# Mutating a minibinder against a DUF883 domain-containing protein

The target is a DUF883 domain-containing protein from Nevskiaceae.

Target sequence: MSQIETALHNNAQLVRLLRDEIGLQAHLLKEEARDRLAELDAGLDQMKAHLERAAVAGADVRREAEAAAGLLADSLREGYGRIRDALRS

Starting binder: MSFEERREAVREIFREFEEEIGVKFSEELFERVMRLARELREKDDPALFGLRVLREFSEALEDEPEADLKMAIAIVYAARILQIFFGQ

Folding the sequences together gives this model.
């Protein structure tokens, strides 16, 4: 597993853990935060589809797409983190 | 960097993306991306911005030949646009 693939894998695991934590208490979210959570969930599913396309692309496209997906995953992790933080306040 | 400078950077990214995959995106698509940038930068929402830009590209490419390859490349350009507004 390349260093890029390892970083992408680690980000995906962090996002999954945050999403699971939120799911336990999602019923406590205000309507606006629930709508945002739903949009982040839909975006995560879309990004997974793009990563699957990248996995069957040529090596150069795959490498570039995986690095870029890591940047998007960082943003997702921050977005889910803000929702988790809203549950704690 | 001013918003107008960032607009020009996005136009260059669109030109590069169009050249790489052999398509011509509509001016309406470019303006929708810039509207997202204005709205979501004000709200400090990079996650939704990145995802919505990627969705815009995916919808524009869904009927293209080799759509799967072009959509894989779209991740790269969506991330570059994200970095223009929320990066260094």

Every structure and every effect on binding described here comes from computational prediction, not from measurement.

## R55→M

Here's my read on R55→M: probably a large loss in predicted affinity. Binder R55, on helix 3, only grazes the target's E39 and Q46, yet with methionine there the complex can no longer be modelled confidently. A positive charge near the acidic E39 may matter more than such light contact suggests. The starting design remains the running best.

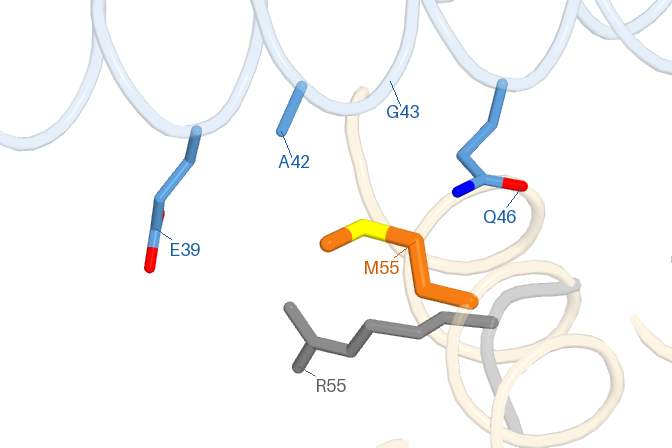
R55→M near target E39, G43 and Q46, with the old side chain in gray, the new one in orange and target residues in blue. Dashes in these pictures mark polar contacts in a single prediction; the text goes by what most predictions agree on, which may be fewer bonds.

## V76→F

With V76→F, the binder may well bind the target far less avidly in the model. V76, on binder helix 4, rests against target E64, while the phenylalanine version finds no reliable placement. The aromatic ring is plausibly too bulky for this spot, and the mutation is dropped.

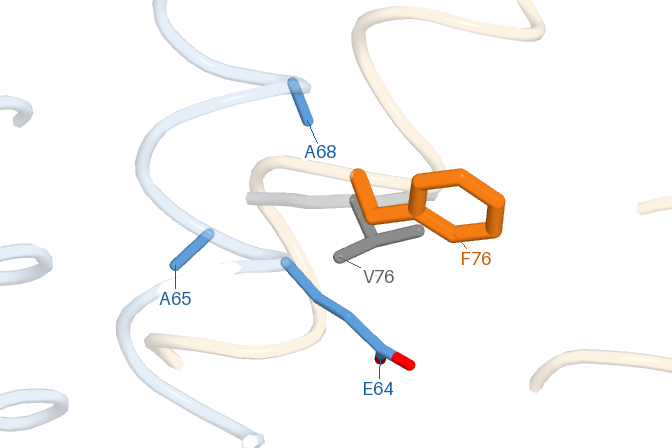
V76→F beside target E64, A65 and A68.

## L54→M

Once L54→M is in the sequence, predicted affinity will be lower. Either side chain at this helix 3 position lies against target H50, but with methionine, binder S58 and the backbone of M71 lose their hydrogen bonds to that histidine. A new salt bridge from binder R55 to target E39 does not compensate. The longer, more flexible side chain may unsettle the arrangement around H50, so leucine stays.

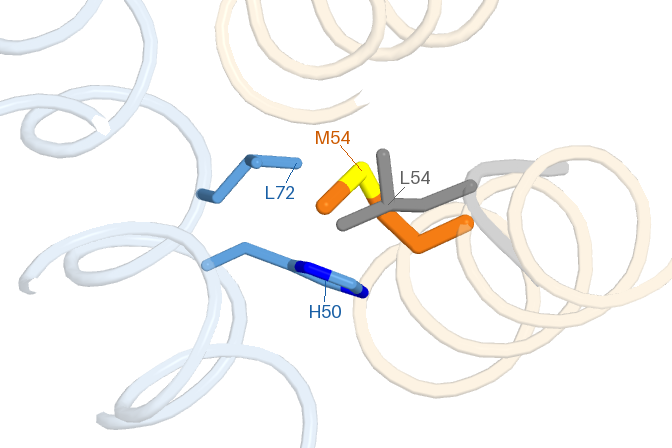
L54→M with target H50 and L72.

## D44→Y and L48→I

My read on D44→Y with L48→I is a probable loss in predicted affinity. In the binder's loop, tyrosine keeps the backbone hydrogen bond to target R82 but cannot form aspartate's salt bridge. On helix 3, isoleucine covers target E39 and L40 as leucine does. Farther away, binder M71 loses its hydrogen bond to target H50. The mutations arrive together, so neither can be blamed alone, and neither is kept.

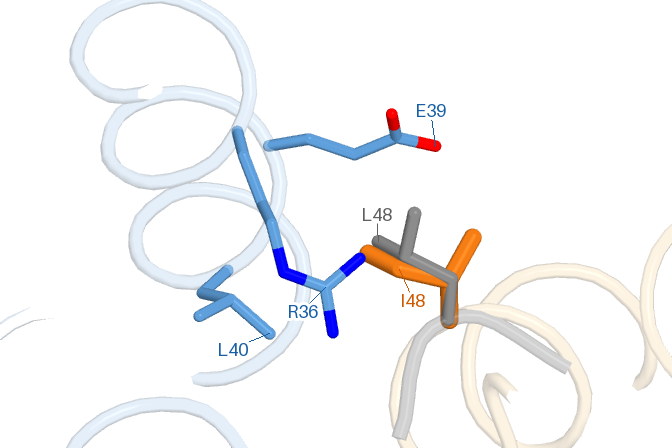
L48→I next to target R36, E39 and L40.

## R52→E and I75→L

With R52→E and I75→L, the binder is expected to bind much less avidly. In the running best, R52 on helix 3 forms a salt bridge with target E39, and I75 on helix 4 nestles among target H50, A65, A69 and L72. The double mutant gives no trustworthy complex and is discarded. Glutamate would face a like charge, and leucine would reshape a well-surrounded side chain, so either could be responsible.

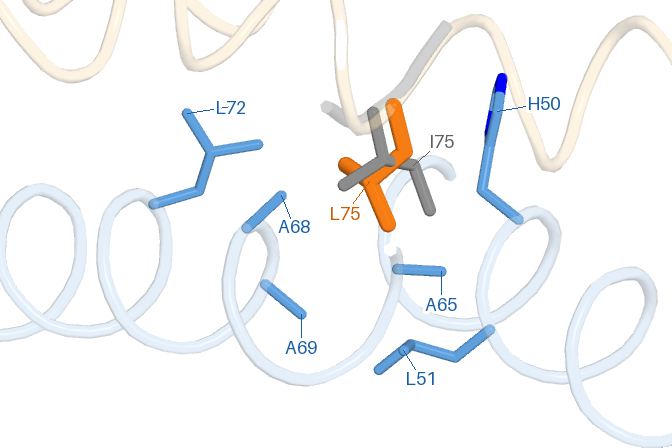
I75→L among target H50, L51, A65, A68, A69 and L72.

## M71→L

Once M71→L is in the sequence, predicted affinity will be higher. On binder helix 4, leucine preserves methionine's packing against target H50 and R53, along with the backbone hydrogen bond to H50. Binder R55 gains a salt bridge to target E39, but that also happens with L54→M, so the contacts do not fully explain the gain. Perhaps the less flexible leucine holds the same fit more steadily. This candidate becomes the running best.

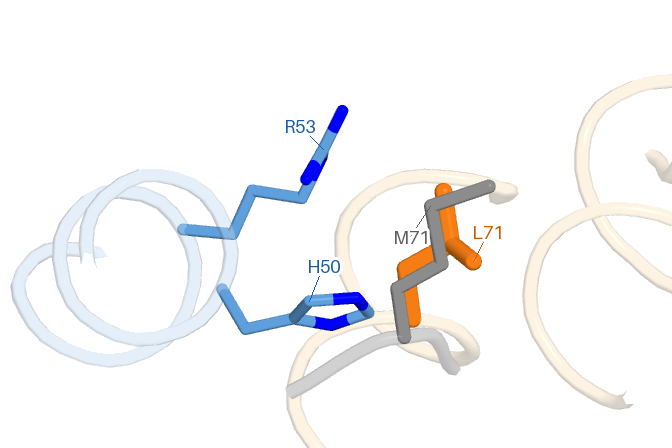
M71→L against target H50 and R53.

## D44→N and V76→I

Here's my read on D44→N with V76→I: probably a gain in predicted affinity. Asparagine gives up the salt bridge to target R82 but retains the backbone hydrogen bond, so that charge pair appears dispensable. Isoleucine, a little larger than valine, reaches target A65 as well as E64, and binder L82 now settles against target L72. The credit cannot be divided between the mutations, and both enter the running best.

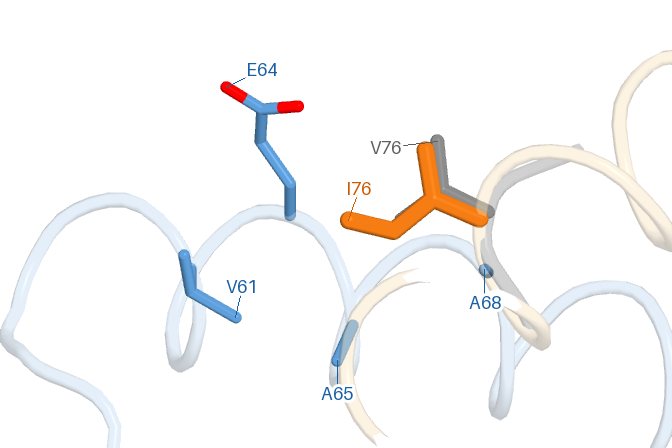
V76→I near target V61, E64, A65 and A68.

## S58→T

With S58→T, the modelled binder may well bind just as before. Serine and threonine both offer a hydroxyl from binder helix 3, and both hydrogen-bond to target H50, which likely explains the tolerance. A new backbone hydrogen bond from binder L54 to target Q46 brings no clear benefit. The running best keeps serine.

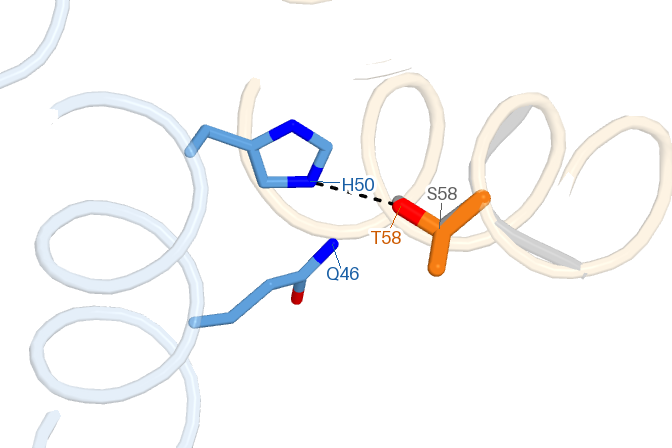
S58→T beside target Q46 and H50.

## D45→Y

Once D45→Y is in the sequence, predicted affinity will be far lower. D45, in the binder's loop, forms a salt bridge with target R36, whereas tyrosine merely leans on that arginine. Packing is also lost elsewhere, including binder A47 against target L76 and binder L82 against target L72. Unlike its neighbour at 44, this position seems to need its charge, though tyrosine's bulk could also be at fault. Aspartate stays.

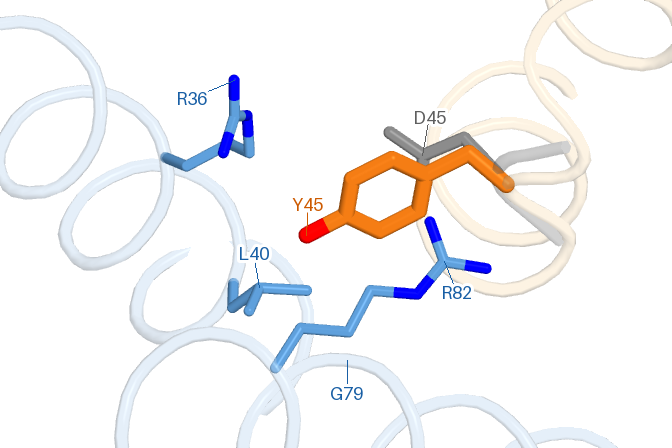
D45→Y with target R36, L40, G79 and R82.

## L82→V

I read L82→V as a probable large loss in predicted affinity. From binder helix 4, leucine presses against target L72, which the shorter valine hardly reaches. Binder I75 also loses touch with target A68. This hydrophobic contact seems to depend on leucine's length, and the mutation is dropped.

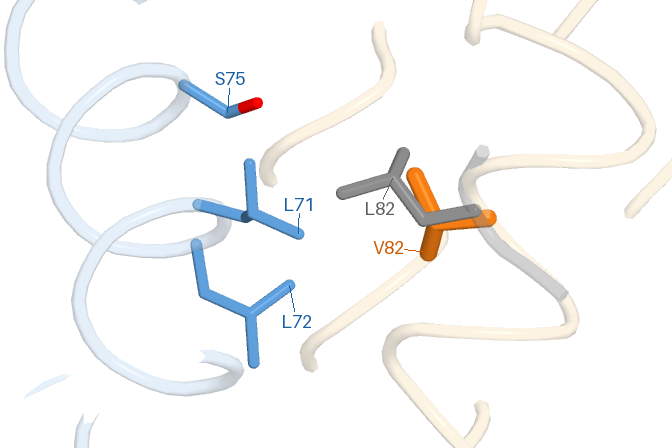
L82→V near target L71, L72 and S75.

## L69→M and I75→V

With L69→M and I75→V, the binder may well bind less avidly in the prediction. Both sit on binder helix 4. Methionine makes proper contact with target A57, which leucine only brushes. Valine holds on to target H50, A68 and A69 but lets go of A65 and L72, and binder L82 also leaves target L72. The thinner packing around position 75 is a plausible cause, although this pair cannot establish it. Neither mutation is carried forward.

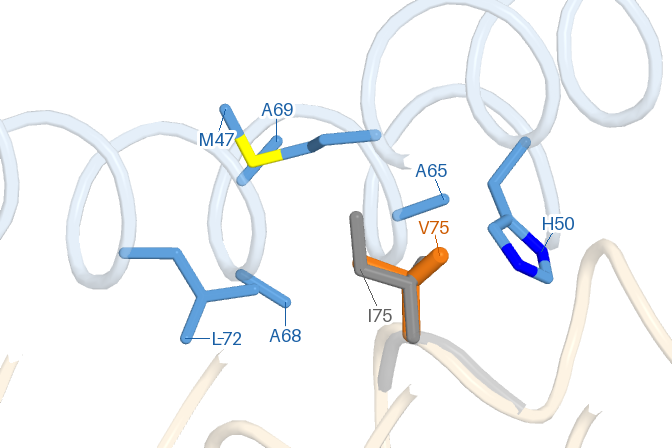
I75→V among target M47, H50, A65, A68, A69 and L72.

## A72→V

Once A72→V is in the sequence, predicted affinity will be about the same. On binder helix 4, valine touches target R53 and A54 just as alanine does. Nearby contacts are traded: binder L69 gains target A57, for example, while binder I73 loses target V61. There seems to be room for a little more volume but no reward for it, so alanine remains.

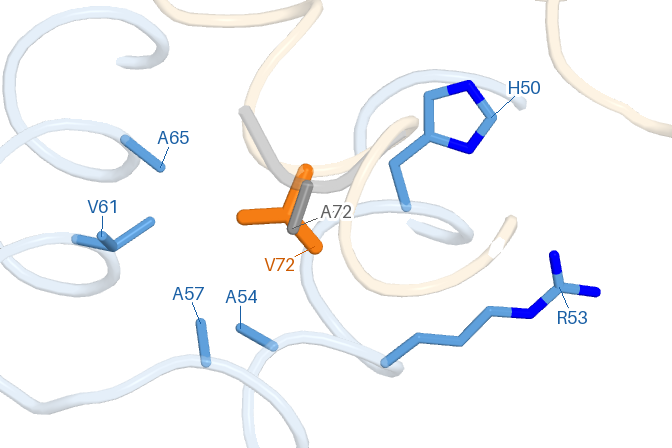
A72→V beside target R53, A54 and V61.

## L51→V

Here's my read on L51→V: probably a gain in predicted affinity. On binder helix 3, leucine spans target L40, G43 and L76, while valine touches only G43. Meanwhile, binder R52 now packs against target E39 and binder L54 against target M47, although binder L71 loses its hydrogen bond to target H50. Glycine has no side chain, so a compact residue opposite it may let the helices sit together more comfortably. This candidate becomes the running best.

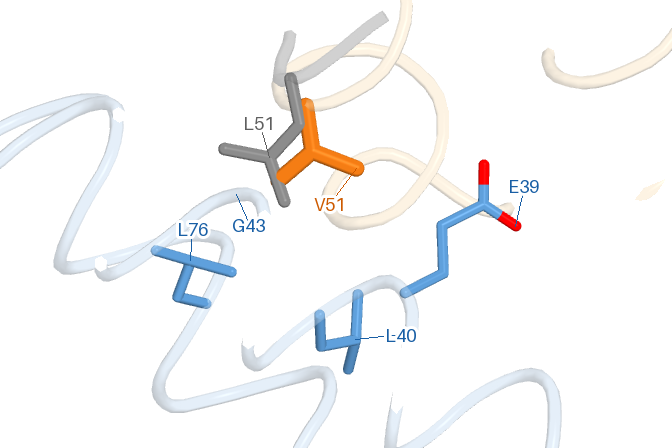
L51→V facing target E39, L40, G43 and L76.

## A72→W

With A72→W, the binder is expected to bind less avidly. Tryptophan trades alanine's contacts with target R53 and A54 for packing on target L51, R62 and A65 and a hydrogen bond to the H50 backbone. Around it, binder L54 comes away from target H50, binder S58 loses a hydrogen bond to target Q46, and binder I73 leaves target V61. The large ring appears to make room at its neighbours' expense, and it is not kept.

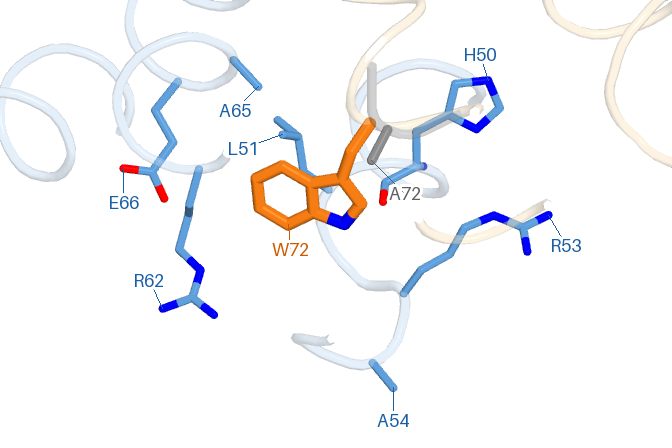
A72→W among target H50, L51, R53, A54, R62 and A65.

## I76→T

Once I76→T is in the sequence, predicted affinity will be essentially unchanged. Binder I76 lies against target E64 and A65, while threonine only skims them and A68. Close packing here therefore seems optional, which cautions against crediting isoleucine for the earlier paired gain. Valine, isoleucine and threonine are all compact and β-branched, unlike phenylalanine. The running best keeps isoleucine.

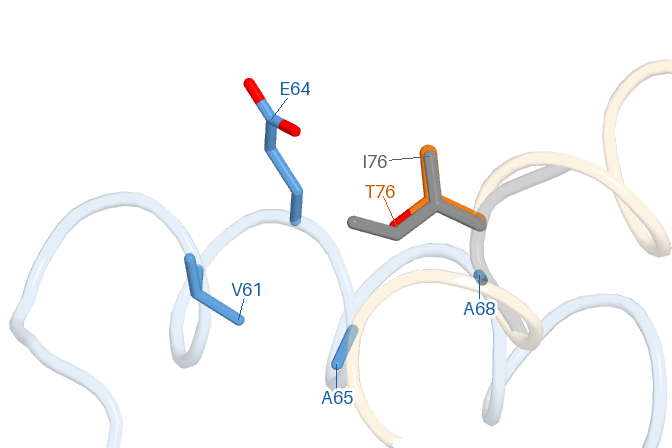
I76→T near target V61, E64, A65 and A68.

## I75→A

My read on I75→A is a probable steep loss in predicted affinity. In the running best, binder I75 fills the space among target H50, L51, A68 and A69, whereas alanine reaches only H50. Binder L82 again parts from target L72. This single mutation supports what the pair containing I75→V suggested: the patch likely needs a sizeable hydrophobic side chain. Isoleucine stays.

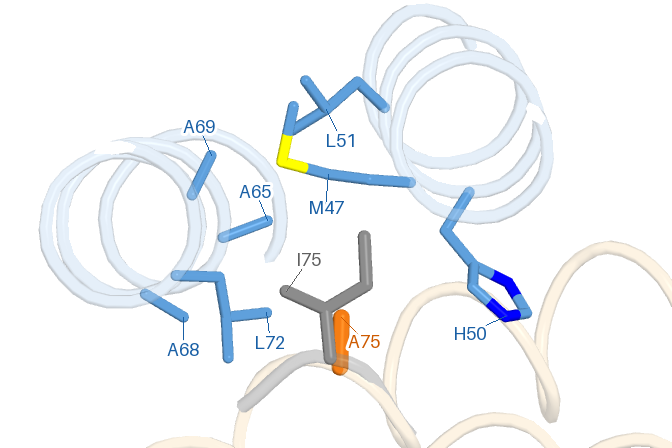
I75→A with target H50, L51, A68, A69 and L72.

## Q83→I

With Q83→I, the binder may well bind just as before in the model. Glutamine, near the end of binder helix 4, rests on target L71, and isoleucine does the same with no other contact changing. A more hydrophobic partner for this leucine seems to add little, so the mutation is not adopted.

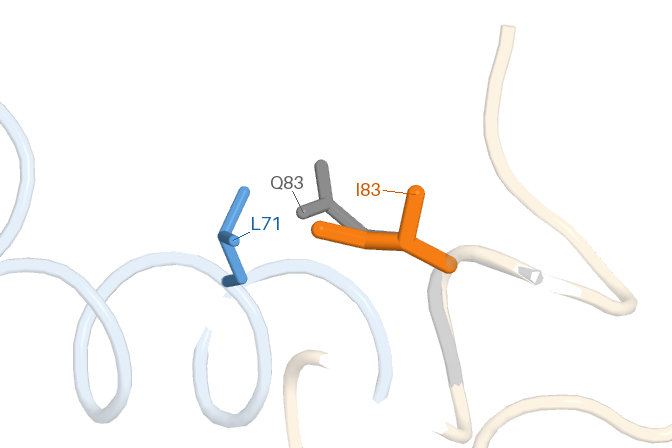
Q83→I against target L71.

## A72→F

Once A72→F is in the sequence, predicted affinity will be lower. Phenylalanine keeps target A54, gives up R53 and spreads across target L51, A57, V61, R62 and A65. As with tryptophan, binder I73 loses target V61, but that also happens with the harmless valine and is not a sufficient explanation. Bulk is the likelier problem, since both aromatic rings fare poorly despite their wider contact. Alanine is retained.

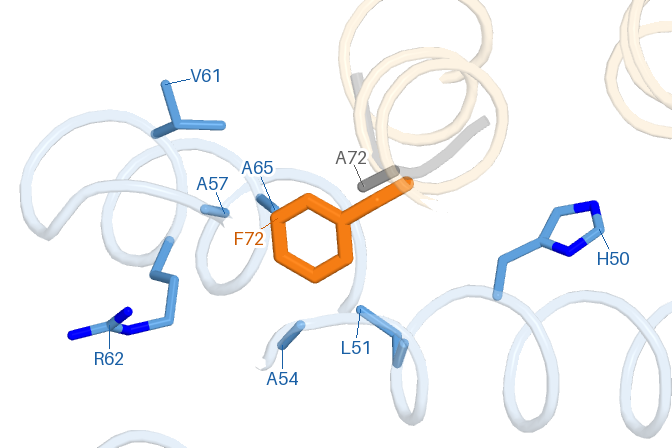
A72→F among target L51, A54, A57, V61, R62 and A65.

## Q83→E

Here's my read on Q83→E: probably no real difference in predicted affinity. Glutamate lies against target L71 as glutamine does, while binder A47 gains target L40 and binder I73 loses target V61. Neutral polar, hydrophobic and acidic side chains all fare alike here, suggesting a permissive edge of the interface. The running best is unchanged.

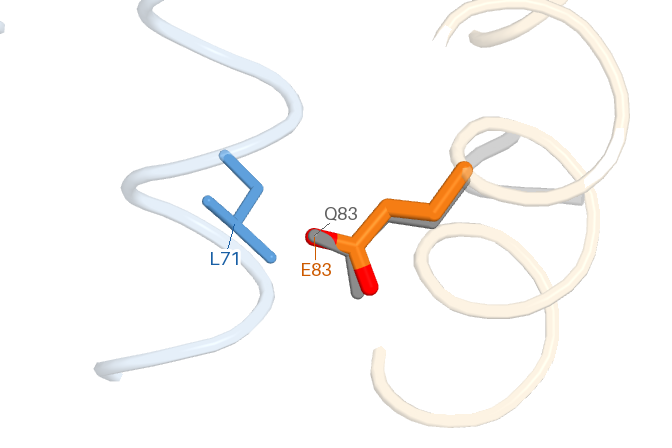
Q83→E against target L71.

## What this target wants from a binder

The best design overall carries D44→N, L51→V, M71→L and V76→I. Its interface is modelled with confidence, and it is predicted to bind far better than the starting design.

Final binder: MSFEERREAVREIFREFEEEIGVKFSEELFERVMRLARELREKNDPALFGVRVLREFSEALEDEPEADLKLAIAIIYAARILQIFFGQ

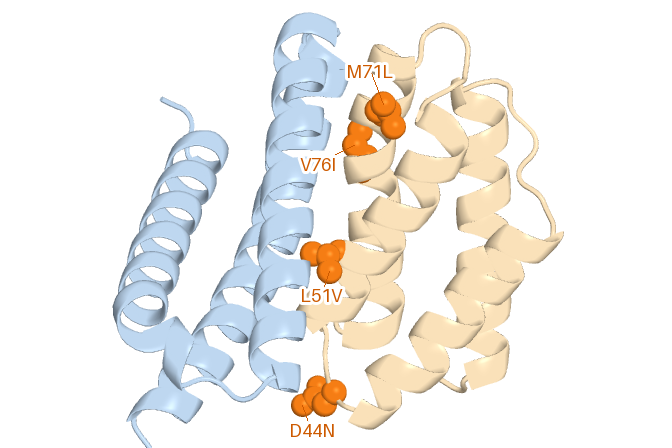
The final complex, with the target in pale blue, the binder in pale orange and the side chains that differ from the start as orange spheres.

The predictions favor a binder that lays helices 3 and 4 along the target's helical surface, with hydrophobic side chains sized to each site. Binder I75 fills the patch around target H50, L51, A68 and A69, and binder L82 reaches target L72. Shortening either alone is predicted to be very costly. Leucine is preferred to methionine at binder positions 54 and 71, both against target H50, where a hydroxyl from serine or threonine at binder position 58 supplies a hydrogen bond.

They also favor complementary charges: binder D45 opposite target R36, and binder R55 opposite target E39. Binder R52 pairs with E39 too, though it is never changed alone, and the salt bridge from binder D68 to target R53 is untested. Binder position 44 can do without a charge, and position 83 accepts varied chemistry.

Elsewhere, the predictions favor compact side chains on the binder: valine at 51 facing target G43, alanine or valine at 72, and a β-branched residue at 76. They argue against aromatic rings at binder positions 45, 72 and 76, and against assuming that a side chain touching more of the target makes a better design.